# Mutational analysis of an antibody Fv designed against copper resistance protein C

The site on Escherichia coli copper resistance protein C mixes charged and nonpolar side chains across strands, loops and a short helix. A binder must fit this uneven surface while compensating for the water it strips from polar groups. All structures and binding outcomes here are computed predictions, and none comes from an assay.

Target sequence: HPELKSSVPQADSAVAAPEKIQLNFSENLTVKFSGAKLTMTGMKGMSSHSPMPVAAKVAPGADPKSMVIIPREPLPAGTYRVDWRAVSSDTHPITGNYTFTVK

Starting antibody Fv: VH: QVQLVQSGAEVKKPGASVKVSCKASGYTFTSYYINWVRQATGQGLEWMGWMDPGDGETGYAQKFQGRVTMTRNTSISTAYMELSSLRSEDTAVYYCARLPSPLSPPLWDEETVWGQGTTVTVSS VL: QSVLTQPPSVSAAPGQKVTISCSGSSSDSGGMLAYWYQQLPGTAPKLLIYSNNERPSGIPDRFSGSKSGTSATLGITGLQTGDEADYYCGTIDTSVDDSYVFGGGTKLTVL

Co-folded model of the target and the binder:
Amino acid sequence: HPELKSSVPQADSAVAAPEKIQLNFSENLTVKFSGAKLTMTGMKGMSSHSPMPVAAKVAPGADPKSMVIIPREPLPAGTYRVDWRAVSSDTHPITGNYTFTVK
Amino acid sequence: QVQLVQSGAEVKKPGASVKVSCKASGYTFTSYYINWVRQATGQGLEWMGWMDPGDGETGYAQKFQGRVTMTRNTSISTAYMELSSLRSEDTAVYYCARLPSPLSPPLWDEETVWGQGTTVTVSS
Amino acid sequence: QSVLTQPPSVSAAPGQKVTISCSGSSSDSGGMLAYWYQQLPGTAPKLLIYSNNERPSGIPDRFSGSKSGTSATLGITGLQTGDEADYYCGTIDTSVDDSYVFGGGTKLTVL
Repeated sequence: HPELKSSVPQADSAVAAPEKIQLNFSENLTVKFSGAKLTMTGMKGMSSHSPMPVAAKVAPGADPKSMVIIPREPLPAGTYRVDWRAVSSDTHPITGNYTFTVK
Repeated sequence: QVQLVQSGAEVKKPGASVKVSCKASGYTFTSYYINWVRQATGQGLEWMGWMDPGDGETGYAQKFQGRVTMTRNTSISTAYMELSSLRSEDTAVYYCARLPSPLSPPLWDEETVWGQGTTVTVSS
Repeated sequence: QSVLTQPPSVSAAPGQKVTISCSGSSSDSGGMLAYWYQQLPGTAPKLLIYSNNERPSGIPDRFSGSKSGTSATLGITGLQTGDEADYYCGTIDTSVDDSYVFGGGTKLTVL
């Protein structure tokens, strides 16, 4: 089963607005059945915030074990959740999630 | 609610073109591919192609390459499928749908939706 | 022949069970996820099973899916007259361009 090995931005990190979000897995992906979605879960200076889907495209990474999320517009400062789905040759989908912050 | 609402039935003569519209509501139109699928009376589903509303990129089934054009107008959240050089074999119900697409966000059960269908009749 | 082969029809009595097969034509089909759609007469298709064996919300558990190698199977138990419909398997073909493939469809008759 594929495992998320690392991401850029890293889980729980605070970074400048990235142009892309990279997910690196333990094994080669069947990217056509894999994917991710990006949700803004909080805005800077607000005590609560309804989750807002972020328009993005998912593409293969340069490495066959990776995929990238490409936001269609620059990410404003706030907290973000990545929900991902990875499928490898065994066709069993594995899902996970993590968060990061844009300063 | 997430909906895809298509334009009304069309009657065309051989050699003409038809353009079917598909208006999306209840979600971010540019985040998900629109697919077009047709079905002749008493026949199976036939995939025609996909269109990415975010940038207008398309991928067409080989059978329709050269005759089909899929476009969109993002300001009104509407996708279009135009089929030219119509023949009687093109008589079918045409559907727009959000289906699993290459490199689109993963298909969760609530993310699949079909339009109601548009009947196109080609007769001489 | 389509890449995904289904029997053209199946039938069974109310309360019984039926299975519908979907066979791929190449070894690449073994790496693909199967989707099943129900099409009631006069309506658009409806997603019934995704990712081989998962049910969307609102689909009763008497509908089940499985996949072994290049073959997928839809199972329907406790047949009802309202299950009379056309059933299609589908997938994304990973061996060629970014294309969808539907099976030819199976007409279920509940006698």

Numbering is sequential along each chain, and binder residues are labelled heavy or light. Each round mutates the incumbent, the best design so far, and is judged against it. The first incumbent is the starting Fv, which cannot be placed reliably on the target.

## 1. Heavy Y33D

Heavy Y33D, in CDR-H1, is predicted to be deleterious. A small acid replaces an aromatic ring, but neither version docks convincingly, so contacts cannot explain the result. The starting design stays.

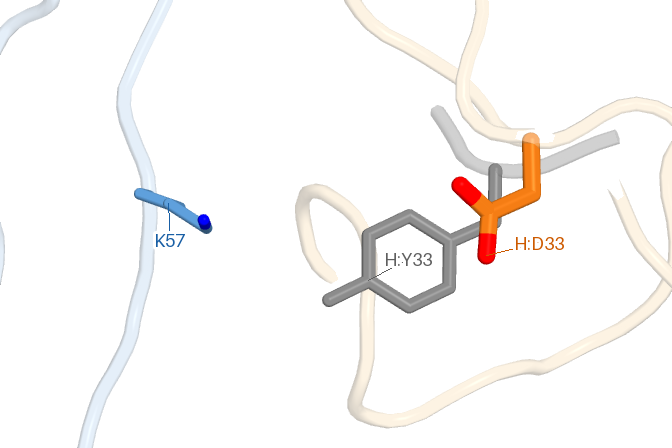
Heavy Y33D, with the old side chain in gray, the new one in orange and target K57 in blue. Throughout, dashed lines are the polar contacts of just the one model drawn; the discussion ignores those that don't recur across predictions.

## 2. Light N52D

Light N52D, in CDR-L2, lowers predicted affinity and is dropped. It adds negative charge with little change in shape; with both poses uncertain, the cause remains open.

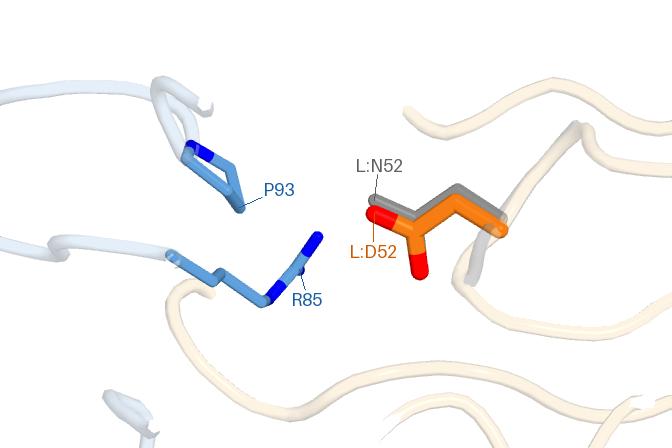
Light N52D with target R85 and P93, the old binder superposed on the new pose.

## 3. Light T94Y

Predicted affinity is also lower with light T94Y, in CDR-L3, which is set aside. A large aromatic replaces a small branched residue, again without a dependable pose to interpret.

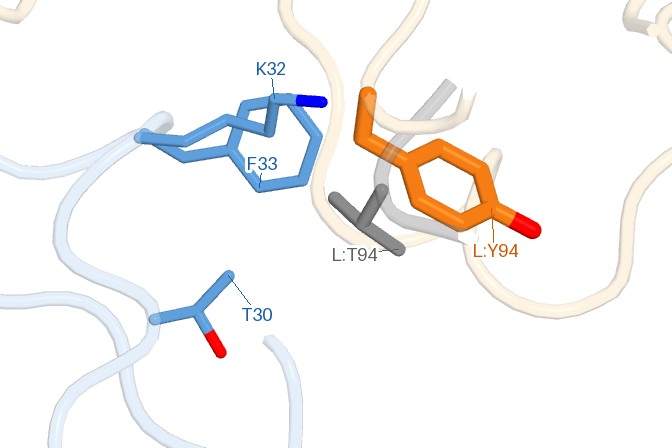
Light T94Y with target T30, K32 and F33.

## 4. Heavy P102W

Heavy P102W, in CDR-H3, is predicted to be strongly beneficial and enters the incumbent. The Fv now adopts a defined pose. The tryptophan lies against target strand residues G35, A36, K37 and R85, and its backbone hydrogen-bonds to that of target A36.

Small glycine and alanine residues plausibly let the indole approach closely, while the long lysine and arginine side chains offer flanking surface. Replacing proline also frees the backbone and restores an amide hydrogen, which may contribute.

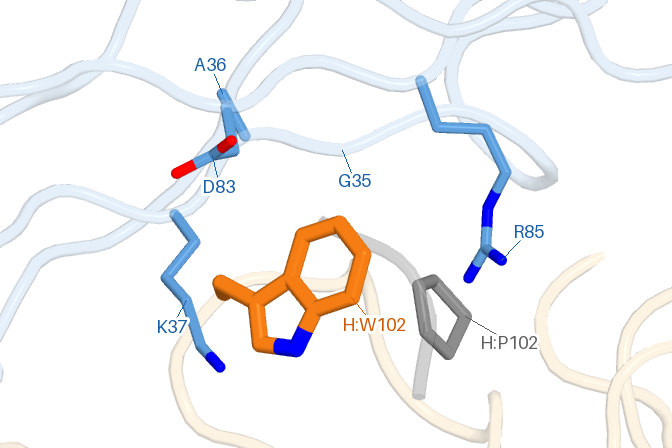
Heavy P102W with target G35, A36, K37, D83 and R85, the old binder superposed on the new pose.

## 5. Heavy S31L

Heavy S31L, in CDR-H1, is predicted to be neutral and is not kept. Serine contacts target A55; leucine also reaches target P53, while heavy W102 picks up target W84. The added nonpolar contact brings no evident advantage.

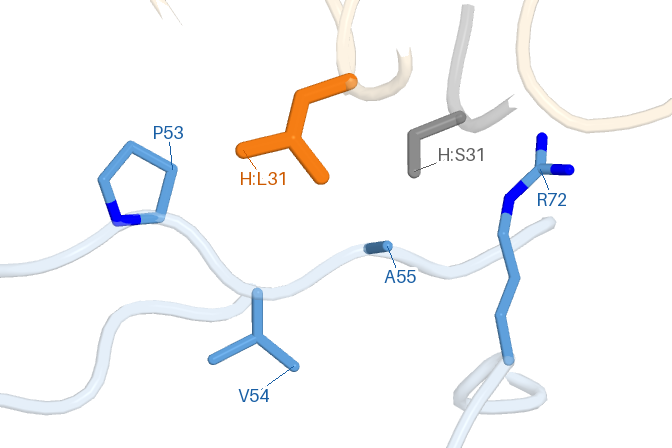
Heavy S31L with target P53, V54, A55 and R72.

## 6. Heavy Y33D

Heavy Y33D, now in the presence of heavy W102, gives far lower predicted affinity and is discarded. The tyrosine only grazes target K57 and R72, yet with aspartate the defined pose disappears. An acid might seem suited to these basic neighbours, so the contacts explain little. The ring may instead support the surrounding binder loops.

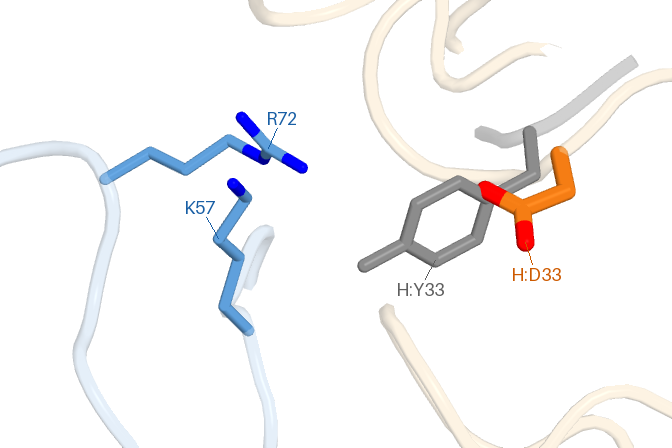
Heavy Y33D with target K57 and R72.

## 7. Light L33V

Light L33V, in CDR-L1, probably lowers predicted affinity, and leucine stays. Leucine rests against target F33 and P93, whereas valine meets target F33 and T91. Light M32 loses its backbone hydrogen bond to target T91.

Gains elsewhere, including a salt bridge from light E54 to target R85, do not appear to compensate. Valine may be too short to span the gap between target F33 and P93.

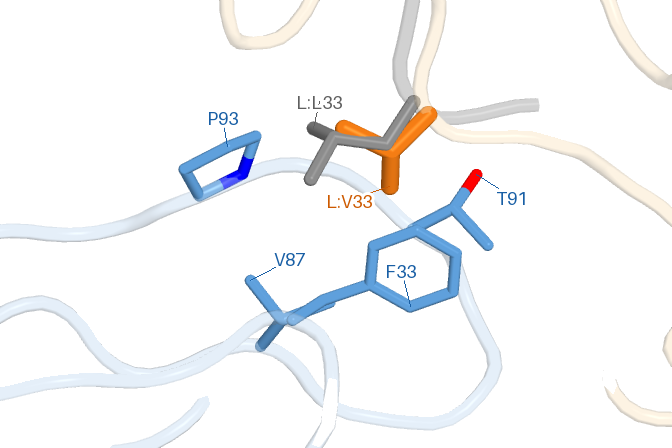
Light L33V with target F33, V87, T91 and P93.

## 8. Heavy W102E

Heavy W102E is predicted to be strongly deleterious, leaving the incumbent unchanged. Without the tryptophan against target G35, A36, K37 and R85, the Fv no longer docks reliably. Glutamate could in principle pair with the basic residues, but charge apparently cannot replace the broad ring.

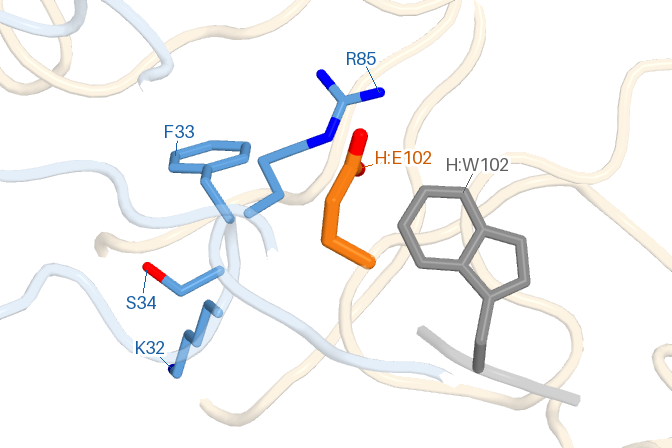
Heavy W102E with target K32, F33, S34 and R85, the old binder superposed on the new pose.

## 9. Light S29E

Predicted affinity is essentially unchanged by light S29E, in CDR-L1, so serine remains. Serine only brushes target S89. Glutamate contacts and hydrogen-bonds to target T30, and light K67 settles against target T91. The new bond may merely repay the cost of desolvating the acid.

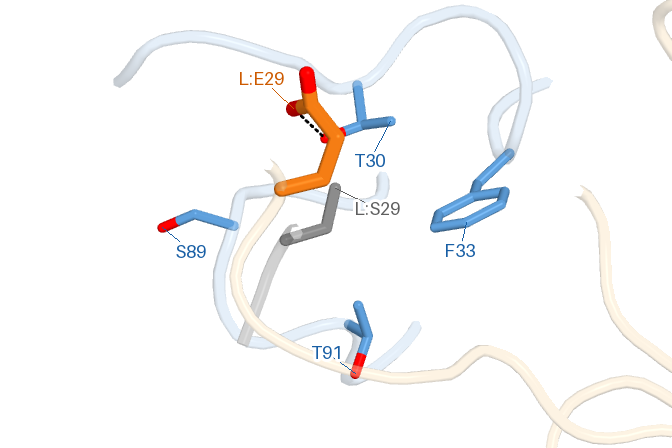
Light S29E with target T30, F33, S89 and T91.

## 10. Light T94L

Light T94L, in CDR-L3, gives higher predicted affinity and is carried forward. Threonine contacts only target F33, while leucine extends across target T30, K32 and F33. It likely covers more of the phenyl ring and the hydrocarbon stem of the lysine on the short helix.

Tyrosine fares worse here in round 3, perhaps because of its shape, although that design also lacks heavy W102.

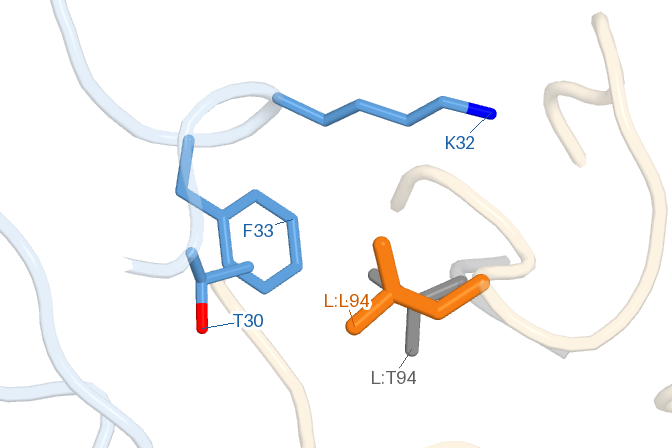
Light T94L with target T30, K32 and F33.

## 11. Light I92L

Light I92L, also in CDR-L3, is predicted to be beneficial and joins the incumbent. Both isomers contact target K32 and F33, but light D98 now forms a salt bridge with that lysine. Moving the branch point away from the backbone may improve the fit around the helix and let the charges meet.

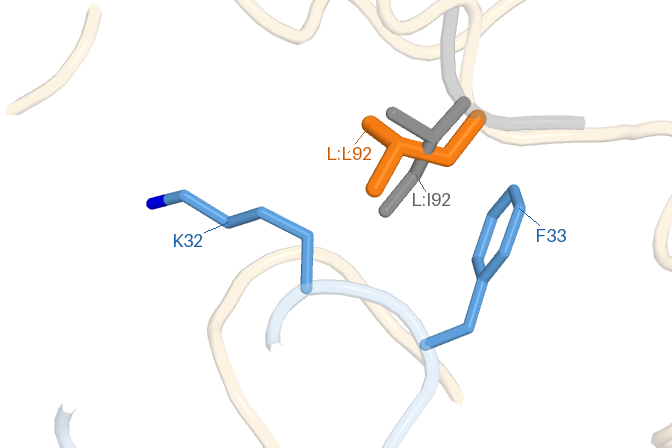
Light I92L with target K32 and F33.

## 12. Light L92Y

Predicted affinity is far lower with light L92Y, and leucine is retained. Tyrosine keeps contact with target K32 and F33 and adds a hydrogen bond to the lysine, but the pose shifts. Despite new packing by heavy L103, backbone hydrogen bonds are lost from heavy W102 to target A36 and from heavy T30 to target R72. The ring seems too bulky to fit without disturbing the heavy chain's hold.

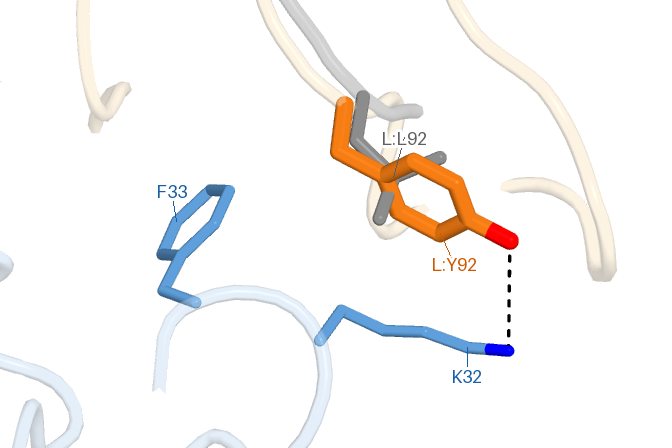
Light L92Y with target K32 and F33.

## 13. Heavy W102E

Heavy W102E, repeated with the revised CDR-L3, is again predicted to be strongly deleterious and is rejected. In a shifted pose, glutamate lies against target K32 instead of the strands. The salt bridge from heavy E57 to target K57 breaks, and heavy L107 leaves target F33. The light chain improvements apparently cannot make up for the tryptophan.

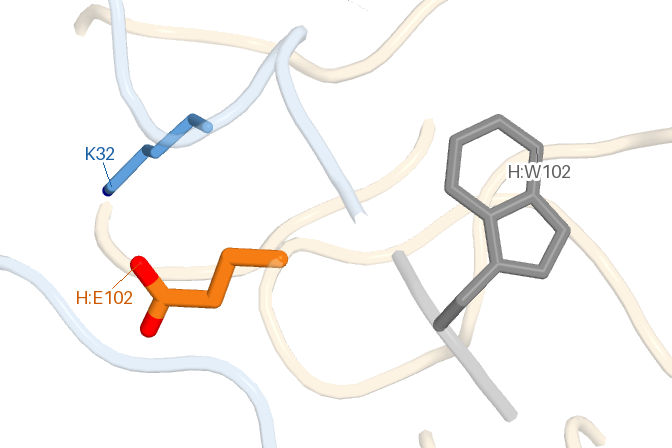
Heavy W102E with target K32.

## 14. Light L33M

Light L33M is predicted to be neutral and is not adopted. Methionine preserves leucine's contacts with target F33 and P93 and adds target V87, consistent with a need for reach here. Losses elsewhere, including the salt bridge from light D98 to target K32, may offset the extra packing.

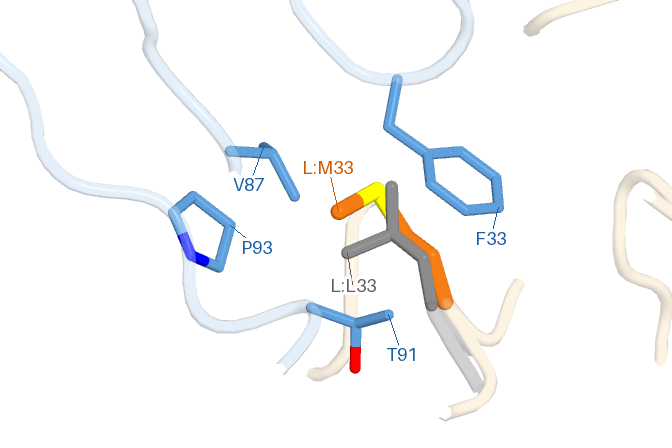
Light L33M with target F33, V87, T91 and P93.

## 15. Heavy W102D

Heavy W102D sharply lowers predicted affinity, so tryptophan stays. Its strand packing and backbone bond give way to glancing contacts with target V31, K32, S34, G35 and V58. The Fv shifts, and heavy E111 loses its salt bridge to target K37. Like glutamate, aspartate presumably offers too little nonpolar surface.

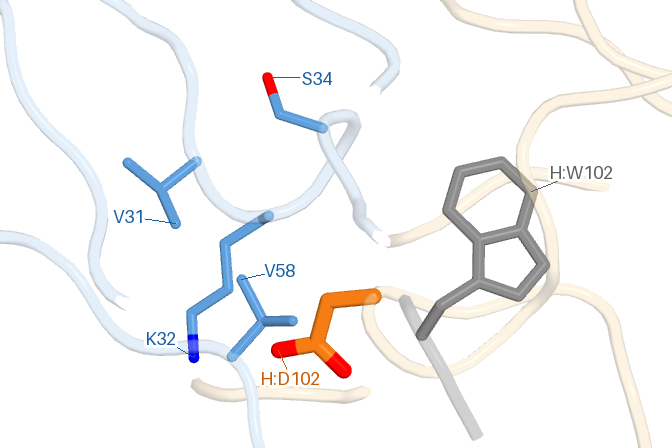
Heavy W102D with target V31, K32, S34 and V58.

## 16. Light M32L

Light M32L, in CDR-L1, leaves predicted affinity about the same, and the incumbent stands. Either residue makes a backbone hydrogen bond to target T91, which may explain the tolerance. Elsewhere, gains such as a salt bridge from heavy E110 to target K37 accompany losses such as heavy W102's contact with target R85.

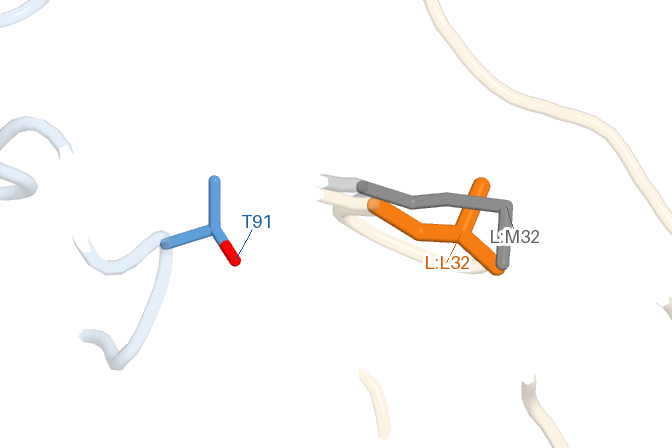
Light M32L with target T91.

## 17. Heavy S31V

Heavy S31V is predicted to be neutral and is not carried forward. Serine here skims target A55 and R72, whereas valine sits against target P53 and A55. Among other changes, target R72 gains a salt bridge with heavy D55 but loses its hydrogen bond to heavy T30. As with leucine, added nonpolar contact here seems to matter little.

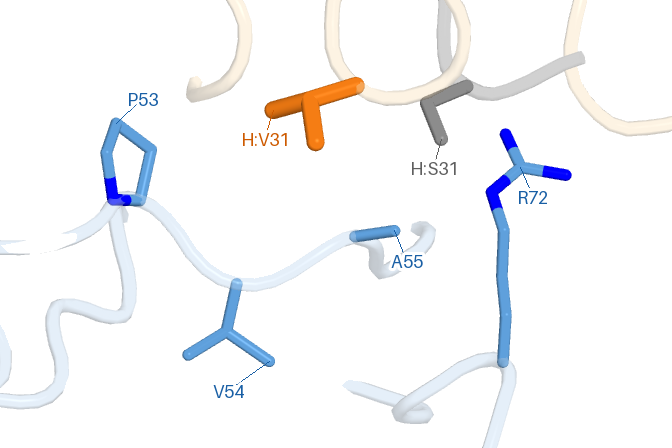
Heavy S31V with target P53, V54, A55 and R72.

## Final design

The best design is the incumbent from round 11, carrying heavy P102W, light T94L and light I92L. Its predicted affinity is far higher than that of the starting Fv, and its interface is modelled with moderate confidence.

Final sequence: VH: QVQLVQSGAEVKKPGASVKVSCKASGYTFTSYYINWVRQATGQGLEWMGWMDPGDGETGYAQKFQGRVTMTRNTSISTAYMELSSLRSEDTAVYYCARLPSWLSPPLWDEETVWGQGTTVTVSS VL: QSVLTQPPSVSAAPGQKVTISCSGSSSDSGGMLAYWYQQLPGTAPKLLIYSNNERPSGIPDRFSGSKSGTSATLGITGLQTGDEADYYCGTLDLSVDDSYVFGGGTKLTVL

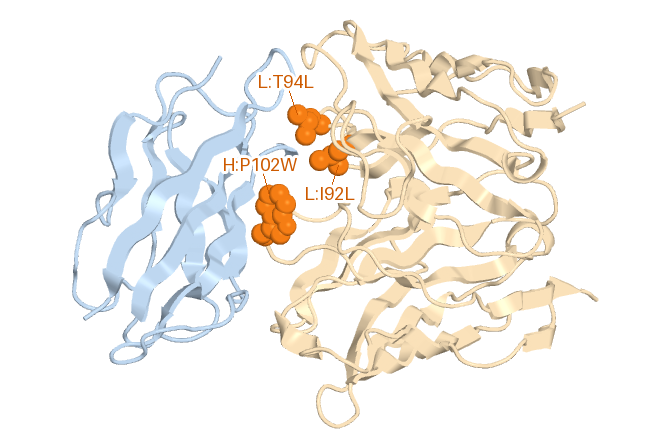
The final complex, with the target in pale blue, the binder in pale orange and side chains that differ from the start as orange spheres.

## What the target asks of a binder

The predictions favor tryptophan at heavy 102, lying across target G35, A36, K37 and R85 with a backbone hydrogen bond to the strand. They also favor medium-sized nonpolar side chains at the target helix: leucines at light 92 and 94 against target K32 and F33, and leucine or methionine at light 33 spanning target F33 and P93.

Acidic residues complement this packing in the model. Heavy D52, D55 and E57 pair with target K57, heavy E111 with target K37, and light D98 with target K32, although no round tests these binder positions directly.

Nearby positive charge does not make every acid welcome. The predictions disfavor acids at heavy 102 and aspartate in place of heavy Y33 or, in the starting design, light N52. They also disfavor tyrosine at light 92, tyrosine at light 94 in the starting design, and probably valine at light 33. The mutations tried at heavy 31, light 29 and light 32 are tolerated but offer no predicted gain.